The target was a BON domain-containing protein, with the sequence: MVFKAATFHGTELYLESEQARRSALESAVANALAVAGGIDASDVTVTAAGQEIRLDGSVATLQEVRRATAVAESIRGVRLVRNRIVVG

The starting nanobody, numbered sequentially along its chain, was: QVQLQESGGGLVQAGGSLRLSCAASEHIPNPYTVGWFRQAPGKEREFVAAILQLVDFTYYADSVKGRFTISRDNAKRTQYLQMSSLKPEDTAVYYCAALLKSGSPLYDDLYDYWGQGTQVTVSS

Folding the sequences together gives this model.
Amino acid sequence: MVFKAATFHGTELYLESEQARRSALESAVANALAVAGGIDASDVTVTAAGQEIRLDGSVATLQEVRRATAVAESIRGVRLVRNRIVVG
Amino acid sequence: QVQLQESGGGLVQAGGSLRLSCAASEHIPNPYTVGWFRQAPGKEREFVAAILQLVDFTYYADSVKGRFTISRDNAKRTQYLQMSSLKPEDTAVYYCAALLKSGSPLYDDLYDYWGQGTQVTVSS
Repeated sequence: MVFKAATFHGTELYLESEQARRSALESAVANALAVAGGIDASDVTVTAAGQEIRLDGSVATLQEVRRATAVAESIRGVRLVRNRIVVG
Repeated sequence: QVQLQESGGGLVQAGGSLRLSCAASEHIPNPYTVGWFRQAPGKEREFVAAILQLVDFTYYADSVKGRFTISRDNAKRTQYLQMSSLKPEDTAVYYCAALLKSGSPLYDDLYDYWGQGTQVTVSS
């Protein structure tokens, strides 16, 4: 049941609100990673799906992988983080 | 059997300090987050602070930043919440909780084990 909820207009506003929320969440996490000390996140990609964040890409150390998860988990709206970052 | 036990609550004047402790009755087996929540009468339980034990990363609610400090004593396997500059608005039952799997420290429904709570009352 994707777009047939209440009305065409109501459905469009709902979808726009959800896309805006996902974009805001991705941006908040990406910004937090960029300013966090102890991580070079220039090669990290952030993807939001609902309240789950997936991290992909690479960092130099295992400690940075773990720190990236911690930073992302600290952002309001994030419930789970799937960390797919590799070292190297 | 009790998995986590809080202590250190009590009555304190505004501007005062308290240190709460959270002790496990047995060692929790995996790296995890230890968090603190509080609930005032008639209000929803709210996040206060957490420490991600593996990397010593700490999180604080905006309302307590700069006043509360979470820490750990590795030798005693006990976690502490040092509360300073206390305000009447900090009056609540404080709970410690443990999150054994990955997940956000901010959401109480993700935590696996809970203490029984300790009352903190801040008088004006």

All structures and effects on binding described here came from computation rather than measurement.

The first variant, Y59G in CDR2 with Y107G in CDR3, ranked far below the starting design and could not be placed reliably on the target. Y59 had lain against the target's helical residues A70 and S74, hydrogen-bonding to the A70 backbone. Y107 had rested on target R79 and bonded to the G77 backbone. Glycine offers neither ring nor hydroxyl, and either loss could have been responsible.

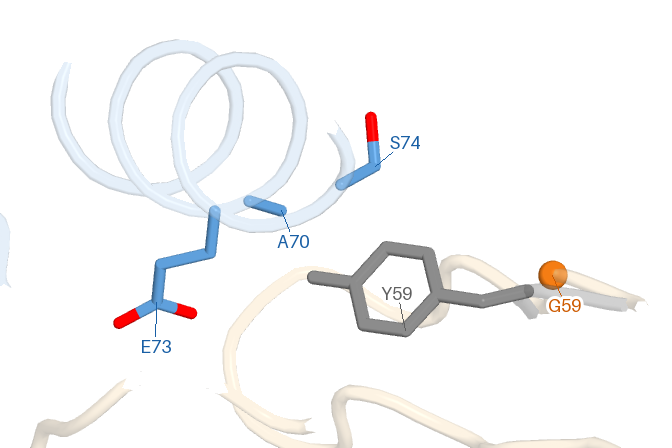
Y59G on the earlier pose near target A70, E73 and S74, with the old side chain gray, the new one orange and target residues blue. These views use one predicted model apiece and draw its polar contacts as dashes; the text counts only contacts that most of the models share.

The CDR3 pair S104V and Y107L also came out far behind in the prediction, with no dependable pose. S104 had hydrogen-bonded to the backbone of target E73 and V78, while its own backbone paired with that of R79. Both replacements lack hydroxyls, which suggested that this loop needed polar partners for its exposed backbone.

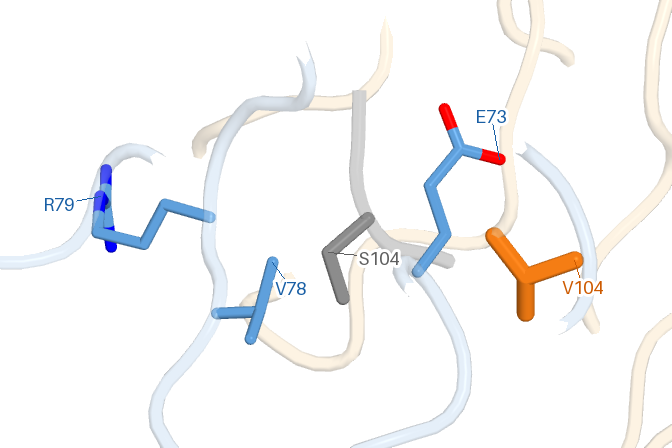
S104V on the earlier pose, with target E73, V78 and R79.

Combining F57G in CDR2 with S102Y in CDR3 gave a much poorer predicted binder whose position was uncertain. F57 had covered R67, A70 and V71 on the target helix, whereas S102 only grazed E73 and L80. Losing the ring may have uncovered that patch, or tyrosine may have crowded the interface edge.

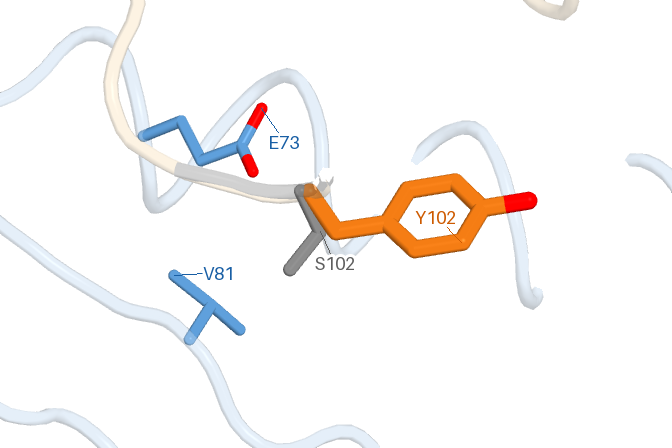
S102Y on the earlier pose, with target E73 and V81.

With Y59W and S104N, the modelled interaction became much weaker and no reliable pose emerged. Both side chains can still donate hydrogen bonds, but their larger shapes probably could not reproduce the original bonds to the target backbone at A70, E73 and V78.

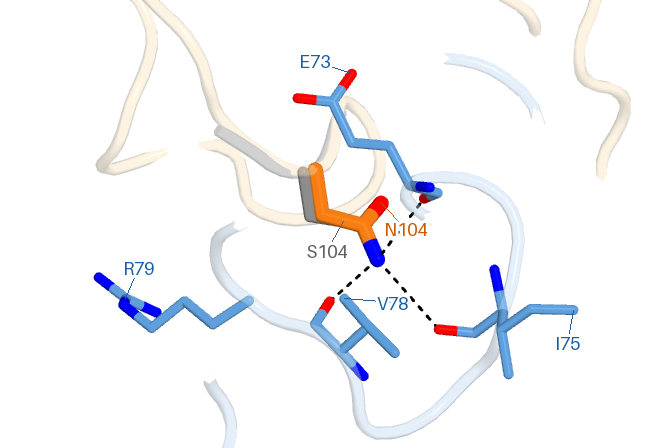
S104N with target E73, I75, V78 and R79.

P31I in CDR1 ranked higher and became the running best. Neither proline nor isoleucine made a lasting contact with the target, so contacts did not explain the gain. Removing proline's backbone constraint may have let the loop settle differently.

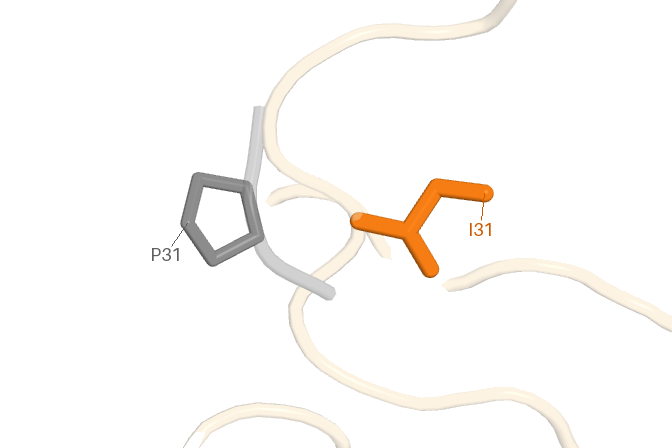
P31I, with the old binder laid onto the new pose and no target residue near enough to draw.

L54I in CDR2 left the prediction essentially unchanged and was not kept. Isoleucine lay against target R66 as leucine had, suggesting that either shape suited the arginine's hydrocarbon stem.

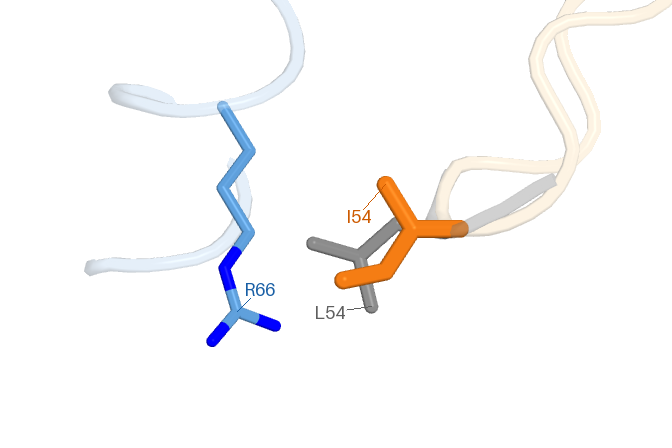
L54I beside target R66.

The variant carrying S102G and Y107W came out behind the running best in the prediction. G102 still only brushed target E73 and L80. W107 contacted target Q51, V78 and R79, and its hydrogen bond went to the backbone of V78 rather than G77, while binder L106 lost contact with target R76. The larger ring may have shifted CDR3, although glycine's flexibility could also have contributed.

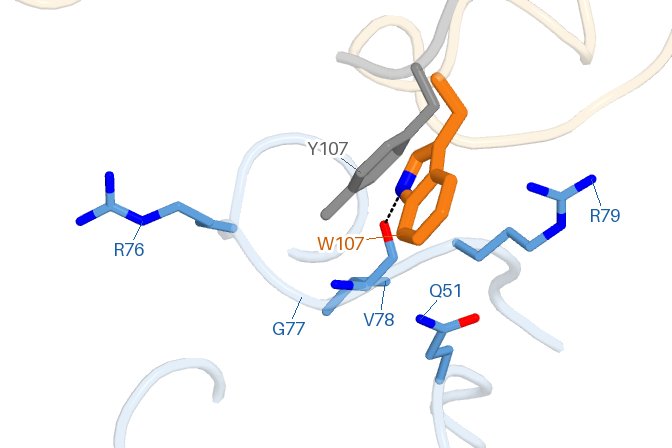
Y107W among target Q51, R76, G77, V78 and R79.

L106Y in CDR3 ranked about level with the running best, which stayed in place. Tyrosine kept leucine's contact with target R76, touched S74 and hydrogen-bonded to its backbone. Binder F57 also reached S74, and Y107 bonded to target Q51. However, S104 and Y107 lost their bonds to the E73 and G77 backbones, respectively, so gains and losses appeared to cancel.

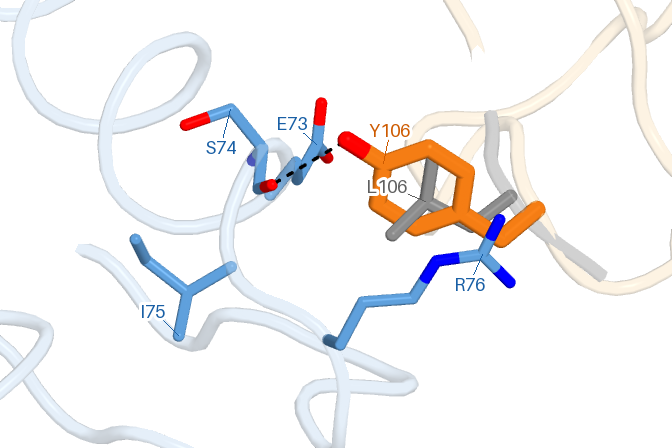
L106Y with target E73, S74, I75 and R76.

G103D with L106M, both in CDR3, was a far poorer predicted binder and had no trustworthy pose. The G103 backbone had hydrogen-bonded to target E73, and L106 had leaned on R76. Methionine is a mild substitute for leucine, so repulsion between the new aspartate and E73 was the likelier, though untested, explanation.

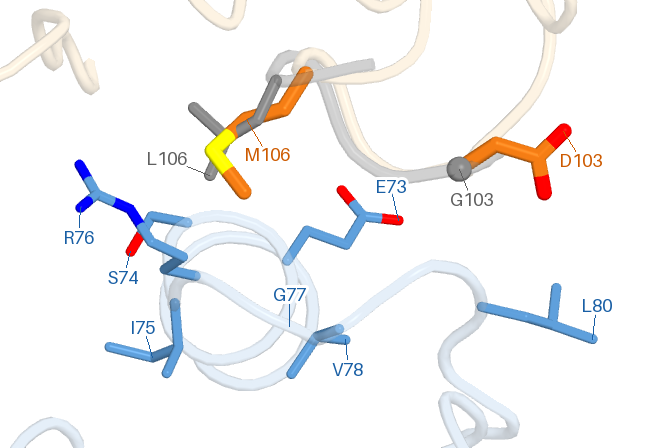
L106M and G103D with target E73 through V78 and L80.

L106R together with L110Q in CDR3 greatly weakened the modelled interaction. R106 bonded to the target's S74 backbone and still touched R76, but brought like charges together. Q110 scarcely reached target R79, against which leucine had rested. Binder V55 gained a backbone hydrogen bond to target R67, while S104 lost its backbone pairing with R79. Repulsion and a looser hold on R79 were both plausible causes.

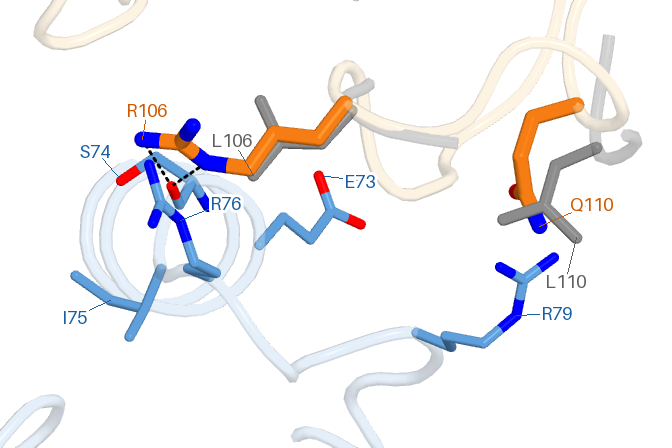
L106R and L110Q with target E73, S74, I75, R76 and R79.

L54V made no appreciable difference to the ranking and was set aside. The shorter valine nearly lost touch with target R66, implying that leucine's contact there contributed little.

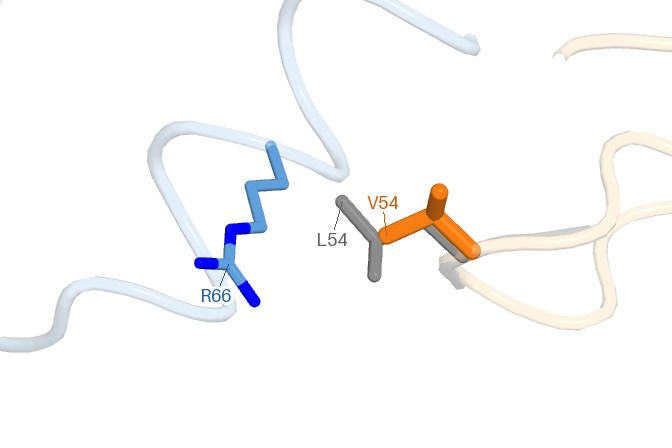
L54V beside target R66.

Y107V with L110Y ranked far lower, and the binder's placement became unreliable. Both original residues had pressed against target R79. Valine could not supply tyrosine's hydrogen bond to the G77 backbone, and a ring at 110 may have fitted poorly, so moving the aromatic group along CDR3 apparently did not compensate.

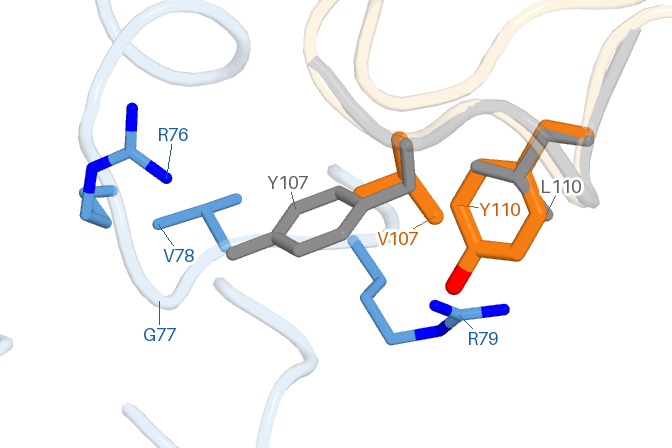
Y107V and L110Y on the earlier pose, with target R76, G77, V78 and R79.

Pairing Y32D in CDR1 with L106M put the design far behind in the prediction. Y32 had lain against target E73 and hydrogen-bonded to it, whereas aspartate placed a negative charge nearby. M106 preserved the contact with target R76, and binder Y107 gained contact with V78 but lost its bond to G77. This again pointed to repulsion at E73, although both variants that put aspartate there also carried L106M.

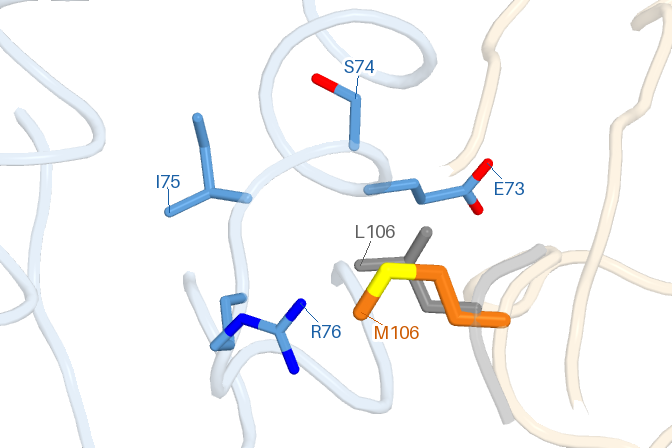
L106M with target E73, S74, I75 and R76.

L110K alone produced a much poorer predicted binder with no well-defined pose. It replaced a nonpolar contact with target R79 by a positive side chain, probably repelling the arginine and competing for its salt-bridge partner, binder D109. Together with the glutamine and tyrosine variants, this suggested that leucine suited the position in both shape and chemistry.

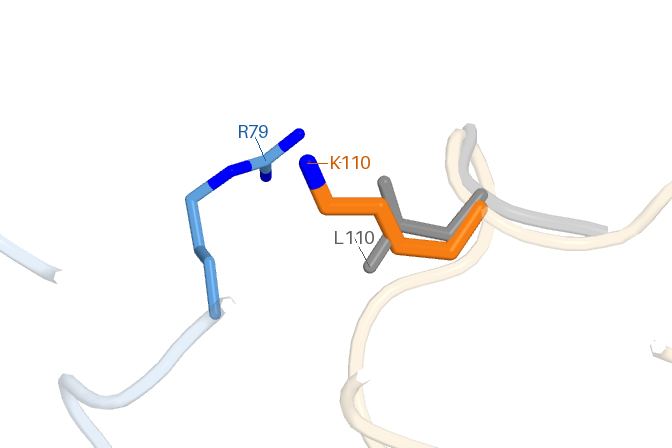
L110K on the earlier pose, beside target R79.

L52N and Q53E in CDR2 came out far ahead in the prediction, and both joined P31I in the running best. N52 touched target A70 as leucine had, and neither residue at 53 made a persistent target contact. Direct contacts therefore left the gain unexplained. Added negative charge may have complemented the target's arginines at a distance, but neither mutation was tested alone.

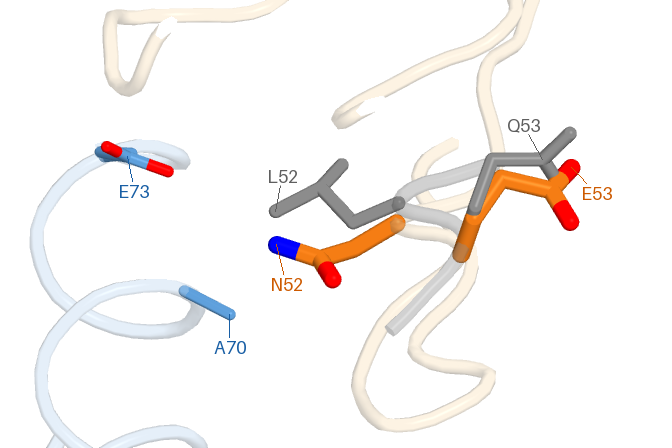
L52N and Q53E with target A70 and E73.

Adding T33A in CDR1 and G103L in CDR3 strengthened the modelled interaction, and both were carried forward. Position 33 had no stable target contact before or after. L103 gave up glycine's backbone hydrogen bond to target E73 and settled against L80. Binder Y59 now touched E73 and bonded to it instead of the A70 backbone, while L106 gained contact with target S74. The new leucine pairing was a plausible source of the gain, though an indirect effect of A33 remained possible.

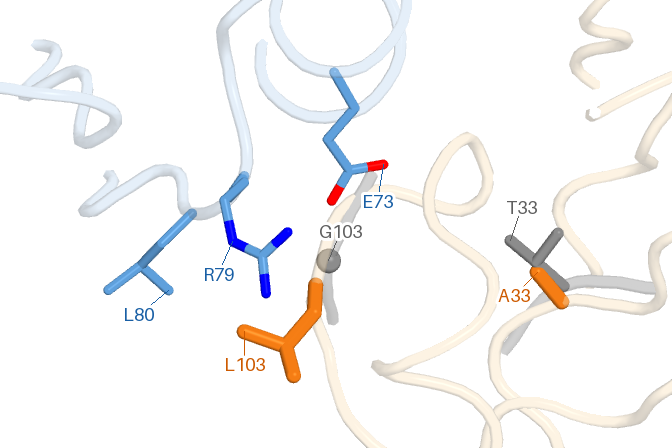
G103L and T33A with target E73, R79 and L80.

F57A with S104G ranked far below the running best. Alanine only skimmed target R67 and A70, where phenylalanine had also covered V71 and S74. G104 kept the backbone pairing with target R79 but lost serine's other contacts, including its bonds to the E73 and V78 backbones. Binder Y59 returned from E73 to its bond with A70. Either truncation could have accounted for the drop.

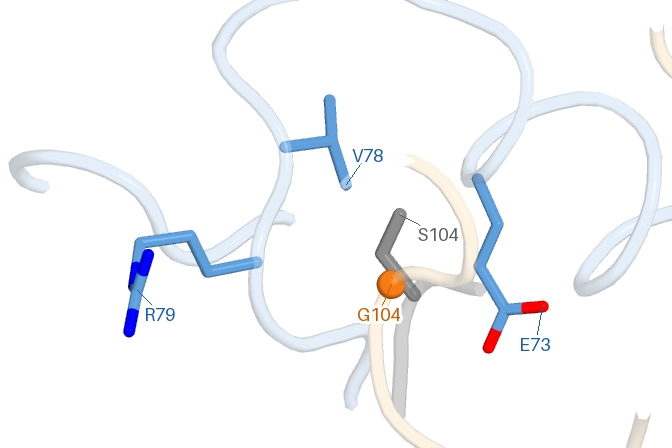
S104G with target E73, V78 and R79.

The best design overall carried P31I, T33A, L52N, Q53E and G103L. It was a far better predicted binder than the starting nanobody, and its interface was modelled with confidence. Its sequence was: QVQLQESGGGLVQAGGSLRLSCAASEHIPNIYAVGWFRQAPGKEREFVAAINELVDFTYYADSVKGRFTISRDNAKRTQYLQMSSLKPEDTAVYYCAALLKSLSPLYDDLYDYWGQGTQVTVSS

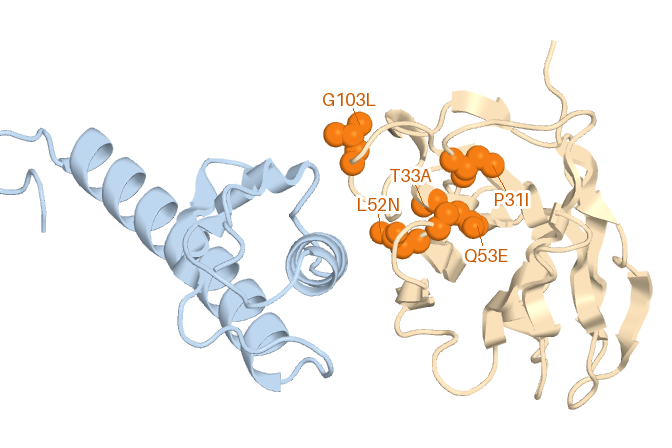
The final complex, with the target pale blue, the binder pale orange and side chains that differ from the start as orange spheres.

Against the target helix spanning R66 to S74, the predictions favored a broad aromatic surface from binder F57 and Y59, with tyrosines at 32 and 59 hydrogen-bonding to target E73. Along the following loop, they favored a small hydroxyl side chain at binder 104 and tyrosine at 107 to engage the target backbone. Target R79 was held by binder S104, Y107, L110 and the D109 salt bridge. The preferred designs also had leucine at 103 facing target L80, and asparagine and glutamate at 52 and 53. Binder position 54 tolerated other aliphatic residues, and 106 tolerated tyrosine.

The predictions argued against acidic residues near target E73, basic residues near R76 or R79, and replacing binder F57, Y59, S104, Y107 or L110. Apart from L110K, these cautions rested on paired mutations, so each position's individual share remained uncertain.